Interviewer: What surface does the binder cover? The target is a rhodanese-like domain-containing protein from Flavobacterium: MKSLARTFSAFLLVAIFSCNAQTATNIKVIDPVSFKKEITATPKAQILDVRTAEEFTVEHLQNAENVNWYSPDFSINTAKYDKSKPVFLYCRSGKRSHLAAEKLVELGFTTIFEMEGGIINWTAKGLSKPDEKKL

The starting design is an 88-residue minibinder: SLEKEIEEEFKKISKLIGKIDELFDERSSKELEKRFNELVLERQKLYHEYRIAKKEGDKKELKRIFEELKKIYEQLLEIKKEIEKLIQ

Backbone model:
Amino acid sequence: MKSLARTFSAFLLVAIFSCNAQTATNIKVIDPVSFKKEITATPKAQILDVRTAEEFTVEHLQNAENVNWYSPDFSINTAKYDKSKPVFLYCRSGKRSHLAAEKLVELGFTTIFEMEGGIINWTAKGLSKPDEKKL
Amino acid sequence: SLEKEIEEEFKKISKLIGKIDELFDERSSKELEKRFNELVLERQKLYHEYRIAKKEGDKKELKRIFEELKKIYEQLLEIKKEIEKLIQ
């Protein structure tokens, strides 16, 4: 009885420590070309546009969903996404998406890609041309 | 009702946040952006607390949340005025 209880305690401590070590460094800020490449390489990629609905309606990345960072219920609106899978965040210039990324890490998301310079940079690199399959 | 007033205050704040965000496209400072972002995060926290207080029928907590939202609205108005001065 006593030796079995000590063994269980040791295993629990190791598991907790291992889980905590993974969350510290999982935000990656990458350029738009790399961002597109990573999305293409990710089946059913979780792509979040954290801009306002008004901004999203004008133009947004293919297959992106709008999860407005300025919404009071931002954290609740992210609950449907899989925390163990990559999330791809972008905003207009990168400022909002970085704040959103920090919040997502706090919420337990383990792999987050941010697009450096946001949709402004994406557009400047010519990546806003319609996808032939969608448009 | 107090819940109705709180929901209206969240709507007023959402509109004001949107206006301020548009102004940051034209001109901002690091200090104004920091203050703005802190208020956005505080509002998100208050919304989470509101959902709990509403579900529990906690009128004292609802009243506290309403007062905090009014303070956030006033601080956002001040930020908007400061940005507008920088643009002009």

Designer: It covers a target loop carrying Trp69, Tyr70, Pro72 and Asp73, along with nearby Ile76, Leu99 and the basic Arg92, Lys95 and Arg96. All structures and binding outcomes here are computed, not measured. Each variant is compared with the template, the best design so far.

Interviewer: Binder Phe36, in helix 2, rests against target Tyr70. Is Phe36→His harmful or helpful?

Designer: Very harmful, the model predicts. No reliable pose emerges, so perhaps this template tolerates a smaller, more polar ring poorly.

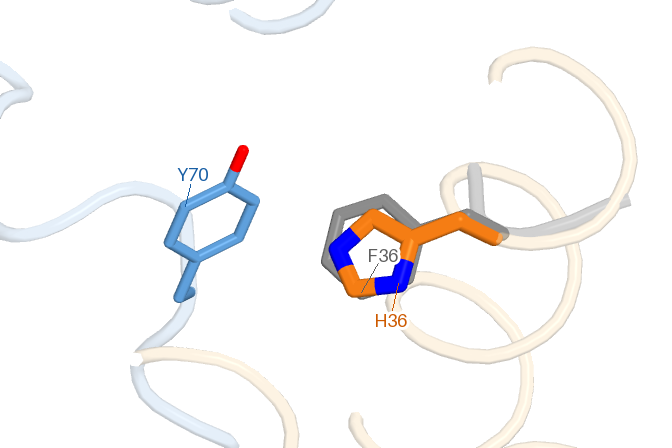
Phe36→His near Tyr70, with the old side chain gray, the new one orange and target residues blue. Dashes in these pictures mark polar contacts in a single prediction; only those that persist from model to model count as bonds in the text.

Interviewer: Binder Asp21, in helix 1, hydrogen-bonds to Tyr70 and forms salt bridges with Arg92 and Arg96. Binder Leu41, in helix 2, touches Trp69. Is binding diminished in Asp21→Leu/Leu41→Glu?

Designer: Yes, predicted binding falls sharply, with no convincing pose. Either the lost carboxylate or the charge beside Trp69 could be responsible.

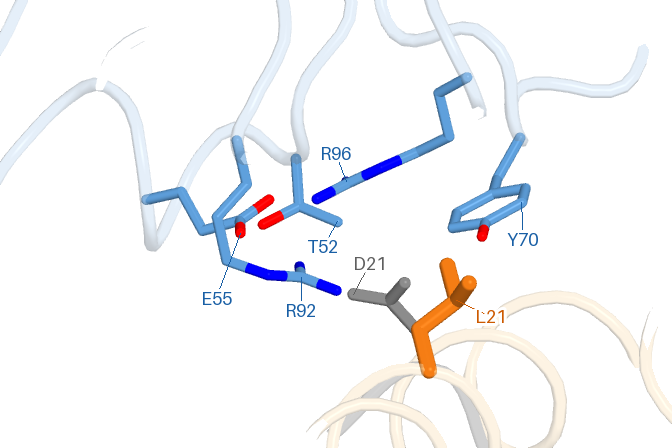
Asp21→Leu with target Thr52, Glu55, Tyr70, Arg92 and Arg96.

Interviewer: Binder Asn37 lies against target Leu99, and Leu41 against Trp69. Characterise the outcome of Asn37→Leu/Leu41→Tyr.

Designer: Severely impaired binding is predicted. The placement is uncertain, and the two changes cannot be separated.

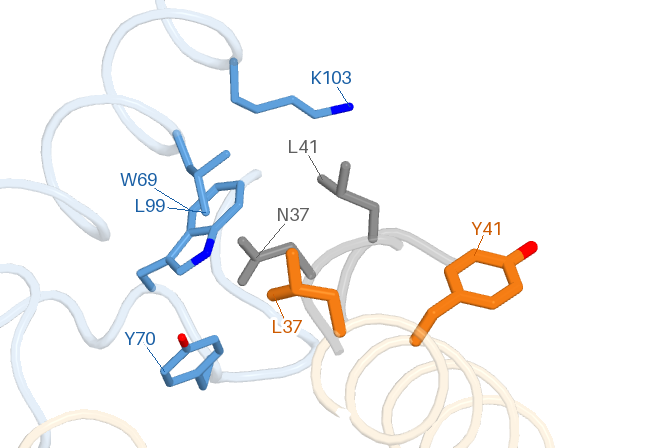
Asn37→Leu/Leu41→Tyr with target Trp69, Tyr70, Leu99 and Lys103.

Interviewer: Binder Ile17, in helix 1, touches Tyr70. How would Ile17→Met/Asn37→Leu, also replacing the Leu99 contact, change the interaction?

Designer: It would weaken it greatly in the model, leaving no dependable pose. Both variants carrying Leu37 fare badly, though neither isolates it.

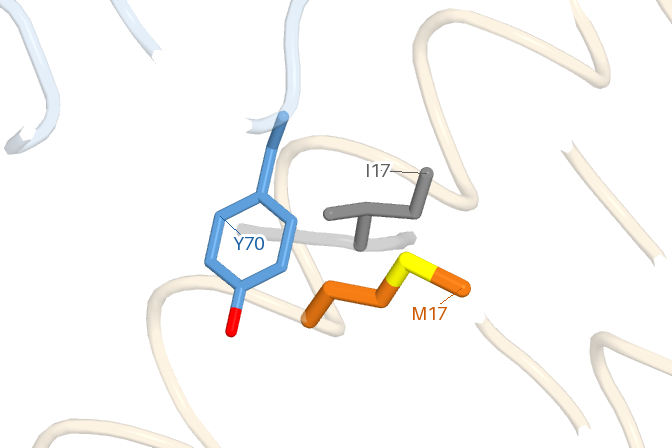
Ile17→Met beside target Tyr70.

Interviewer: Binder Glu33 pairs with target Lys95, while Leu41 covers Trp69. Is Glu33→Lys/Leu41→Ala harmful or helpful?

Designer: Strongly harmful, by prediction, and the pose is unresolved. Lysine may repel Lys95, and alanine may leave Trp69 uncovered.

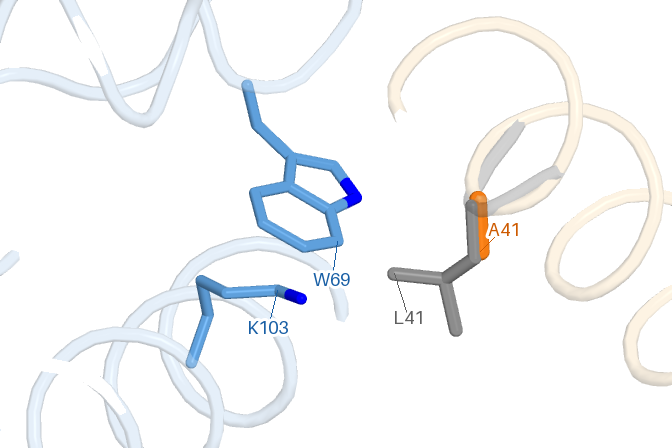
Leu41→Ala with target Trp69 and Lys103.

Interviewer: Phe36 and Leu41 meet Tyr70 and Trp69, respectively. Is binding diminished in Phe36→Ile/Leu41→Asn?

Designer: Yes, predicted binding drops steeply, without a trustworthy pose. Packing against either target ring could suffer.

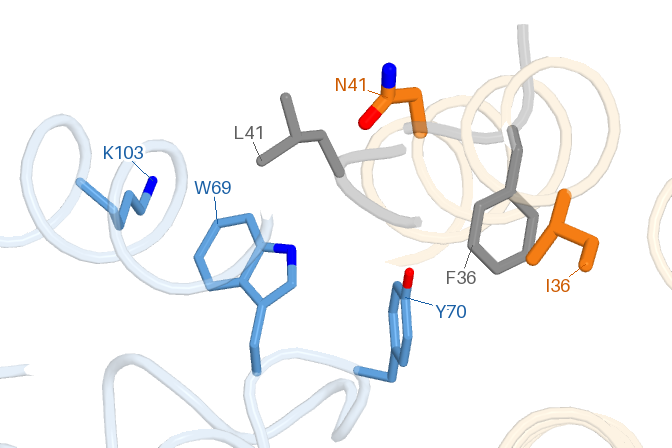
Phe36→Ile/Leu41→Asn with target Trp69, Tyr70 and Lys103.

Interviewer: Characterise Phe36→Leu alone, at that same Tyr70 contact.

Designer: Heavily impaired binding is expected, again with no clear pose. Hydrophobicity alone seems insufficient here, and a flat ring may matter.

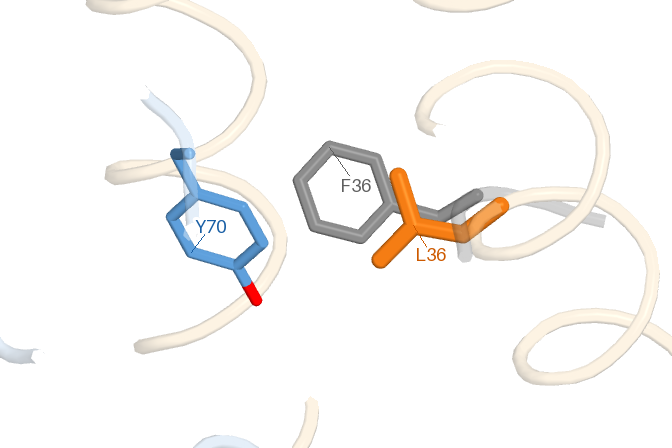
Phe36→Leu beside target Tyr70.

Interviewer: How would Ile17→Leu, another neighbour of Tyr70, change the interaction?

Designer: It would strengthen it greatly, the model predicts, and this becomes the template. Leucine still touches Tyr70, so the contacts don't explain the gain. Its different branching may fit the ring or the helix better.

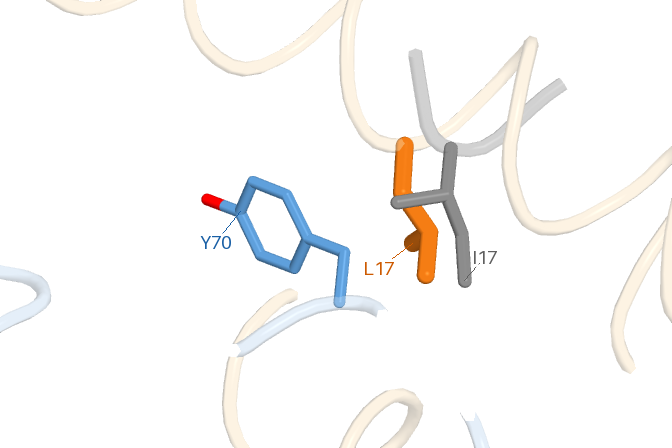
Ile17→Leu beside target Tyr70.

Interviewer: Binder Lys59, in helix 3, has no consistent target contact. Is Lys59→Glu harmful or helpful?

Designer: Neither, according to the prediction. Glutamate also stays clear of the target, which probably explains it. The template keeps Lys59.

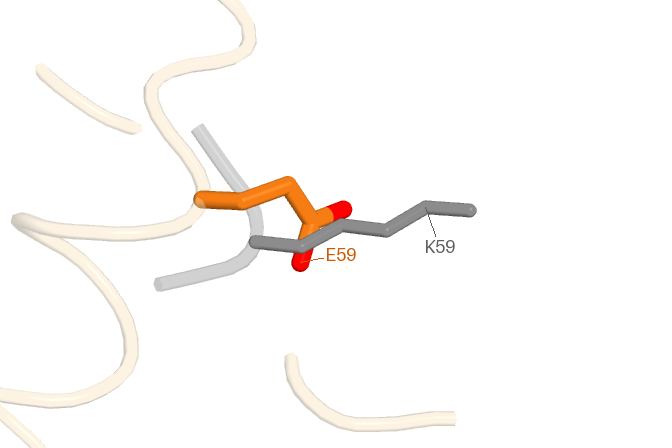
Lys59→Glu, with no target residue close enough to draw.

Interviewer: Binder Asp25, in a loop, forms a salt bridge with Arg92. Is binding diminished in Asp25→Met?

Designer: Yes, the computed binding is weaker. Methionine lies against Arg92, but that packing apparently cannot replace the charge attraction.

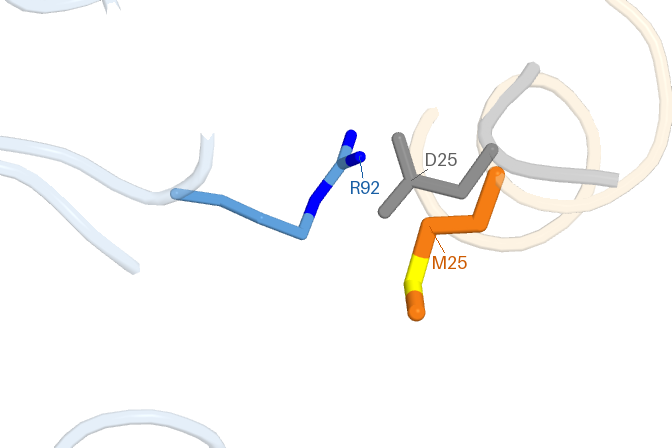
Asp25→Met beside target Arg92.

Interviewer: Asp21 engages Tyr70, Arg92 and Arg96, while binder Tyr47, in helix 2, spans Pro72, Asp73 and Ile76. Characterise Asp21→Glu/Tyr47→Arg.

Designer: Greatly impaired binding is predicted. Glu21 keeps both salt bridges and the Tyr70 hydrogen bond, but loses a backbone hydrogen bond with Arg92. Arg47 touches Pro72 and pairs with Asp73, but leaves Ile76. Either loss could contribute.

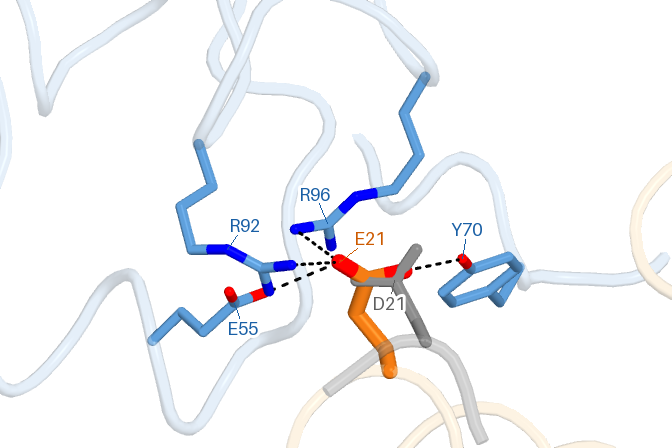
Asp21→Glu with target Glu55, Tyr70, Arg92 and Arg96.

Interviewer: Phe36 rests on Tyr70, and binder Arg43 touches Pro72 and hydrogen-bonds to the Tyr70 backbone. How would Phe36→His/Arg43→Thr change the interaction?

Designer: It would strengthen it in the model, and both changes enter the template. His36 packs against Tyr70, while Thr43 keeps the Pro72 contact without the hydrogen bond. The contacts offer no clear reason, and neither change can take sole credit. Histidine fared badly in the starting design, so its effect seems to depend on Leu17, Thr43 or both.

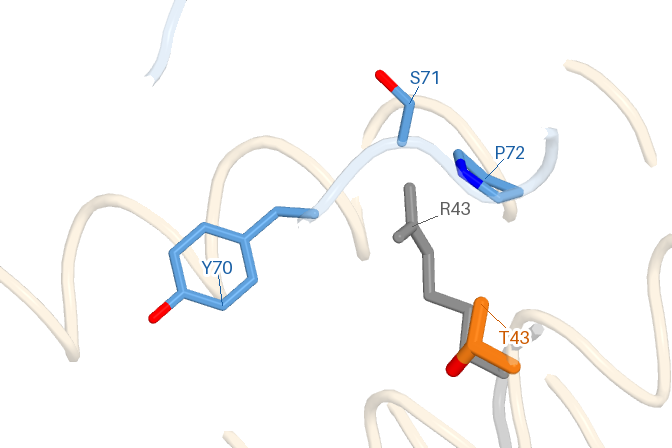
Arg43→Thr with target Tyr70, Ser71 and Pro72.

Interviewer: Asn37 sits against Leu99. Is Asn37→Asp harmful or helpful?

Designer: Helpful, the prediction says, and it joins the template. Aspartate keeps the Leu99 contact and adds a salt bridge with Lys95. A similarly sized acid probably suits this basic patch, even though binder Asp25 loses its bridge to Arg92.

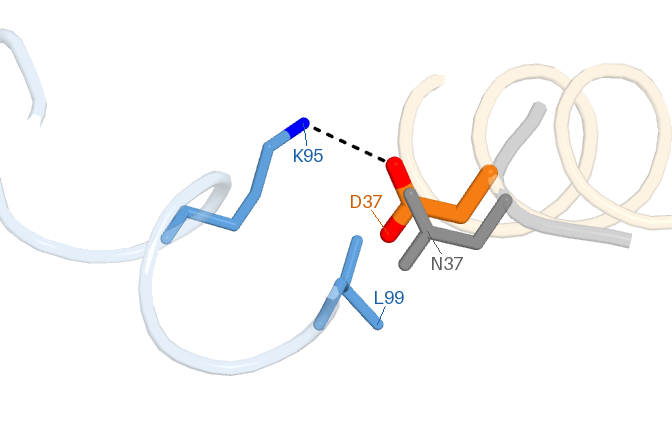
Asn37→Asp with target Lys95 and Leu99.

Interviewer: Asp21 bonds with Tyr70, Arg92 and Arg96, despite lying near the like-charged target Glu55. Is binding diminished in Asp21→Gly?

Designer: Yes, drastically, by prediction. Glycine only grazes Tyr70, and the hydrogen bond and both salt bridges vanish. Those probably outweigh any repulsion from Glu55, and glycine may also loosen the helix.

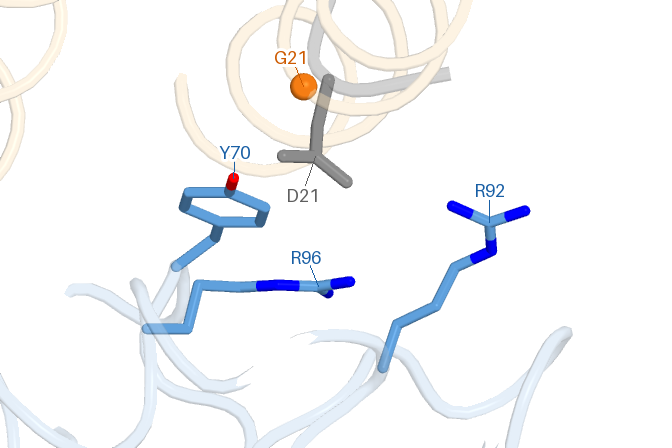
Asp21→Gly with target Tyr70, Arg92 and Arg96.

Interviewer: In binder helix 2, His48 makes no lasting target contact and Arg51 touches Ile76. Characterise His48→Ile/Arg51→Val.

Designer: Essentially unchanged binding is expected, so the template stands. Ile48 stays clear, Val51 only brushes Ile76, and the Asp25 bridge to Arg92 returns. This edge of the interface seems tolerant.

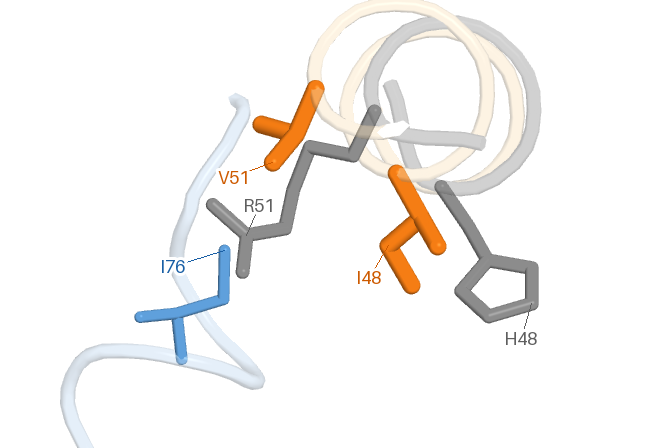
His48→Ile/Arg51→Val near target Ile76.

Interviewer: Tyr47 lies across Pro72, Asp73 and Ile76. How would Tyr47→Lys change the interaction?

Designer: It would weaken it, the model suggests. Lysine touches Pro72 and Asp73 but loses Ile76, as arginine did. Both Lys47 and Arg51 now pair with Asp73, and Asp25 with Arg92, yet these bridges apparently cannot replace the ring's broad packing.

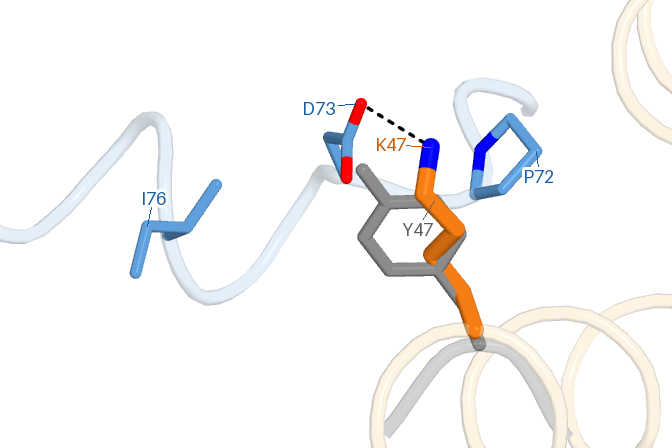
Tyr47→Lys with target Pro72, Asp73 and Ile76.

Interviewer: Binder Phe10, in helix 1, rests on Pro72. Is Phe10→Ile harmful or helpful?

Designer: Very harmful, by prediction. Isoleucine still reaches Pro72 and the Asp25 bridge reappears, so the contacts alone don't explain it. Aromatic faces often stack well on proline, which may be what is lost.

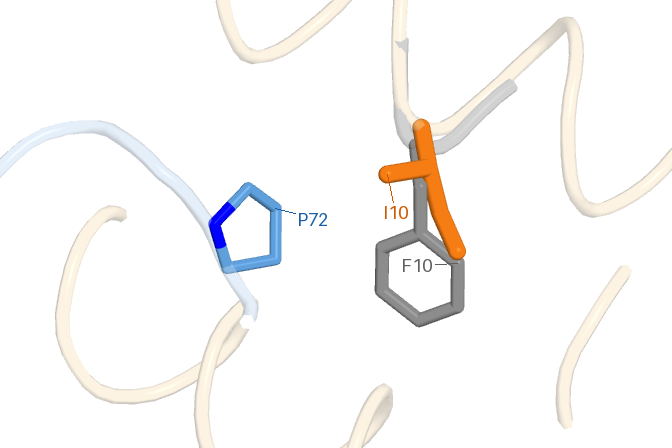
Phe10→Ile beside target Pro72.

Interviewer: Which design is best overall?

Designer: The one carrying Ile17→Leu/Phe36→His/Asn37→Asp/Arg43→Thr, with a confidently modelled interface and far better predicted binding than the start: SLEKEIEEEFKKISKLLGKIDELFDERSSKELEKRHDELVLETQKLYHEYRIAKKEGDKKELKRIFEELKKIYEQLLEIKKEIEKLIQ

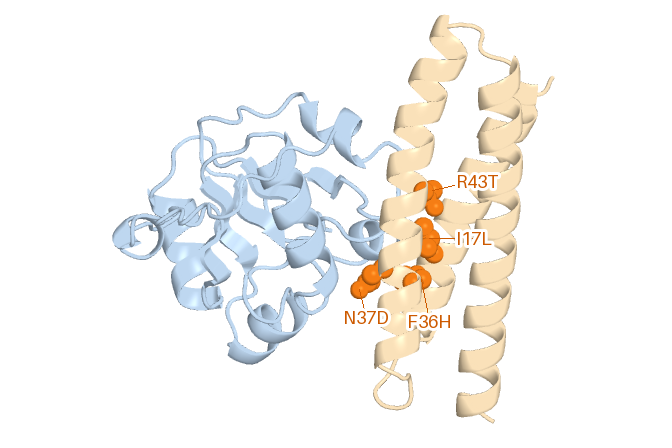
The final complex, with the target pale blue, the binder pale orange and side chains that differ from the start as orange spheres.

Interviewer: What does this target want from a binder?

Designer: The predictions favor close packing around its Trp69 to Pro72 loop, with acids facing the basic patch. On the binder, that means aromatic Phe10 and Tyr47 over Pro72, and Leu17 against Tyr70. His36 also meets Tyr70, but is favored only alongside Leu17 and Thr43. Asp21 serves Tyr70, Arg92 and Arg96, Asp37 pairs with Lys95, and Asp25 is preferred over methionine near Arg92.

Leu41 against Trp69 looks worth keeping, although it is only ever replaced together with another residue. Val40 packs against both target rings, and Ser14 and Gln44 hydrogen-bond to the loop's backbone, but no variant tests these three. Positions 48, 51 and 59 appear more forgiving.

The predictions argue against removing the acid at 21, putting aliphatic side chains at 10 or 36, or trading the ring at 47 for a positive charge.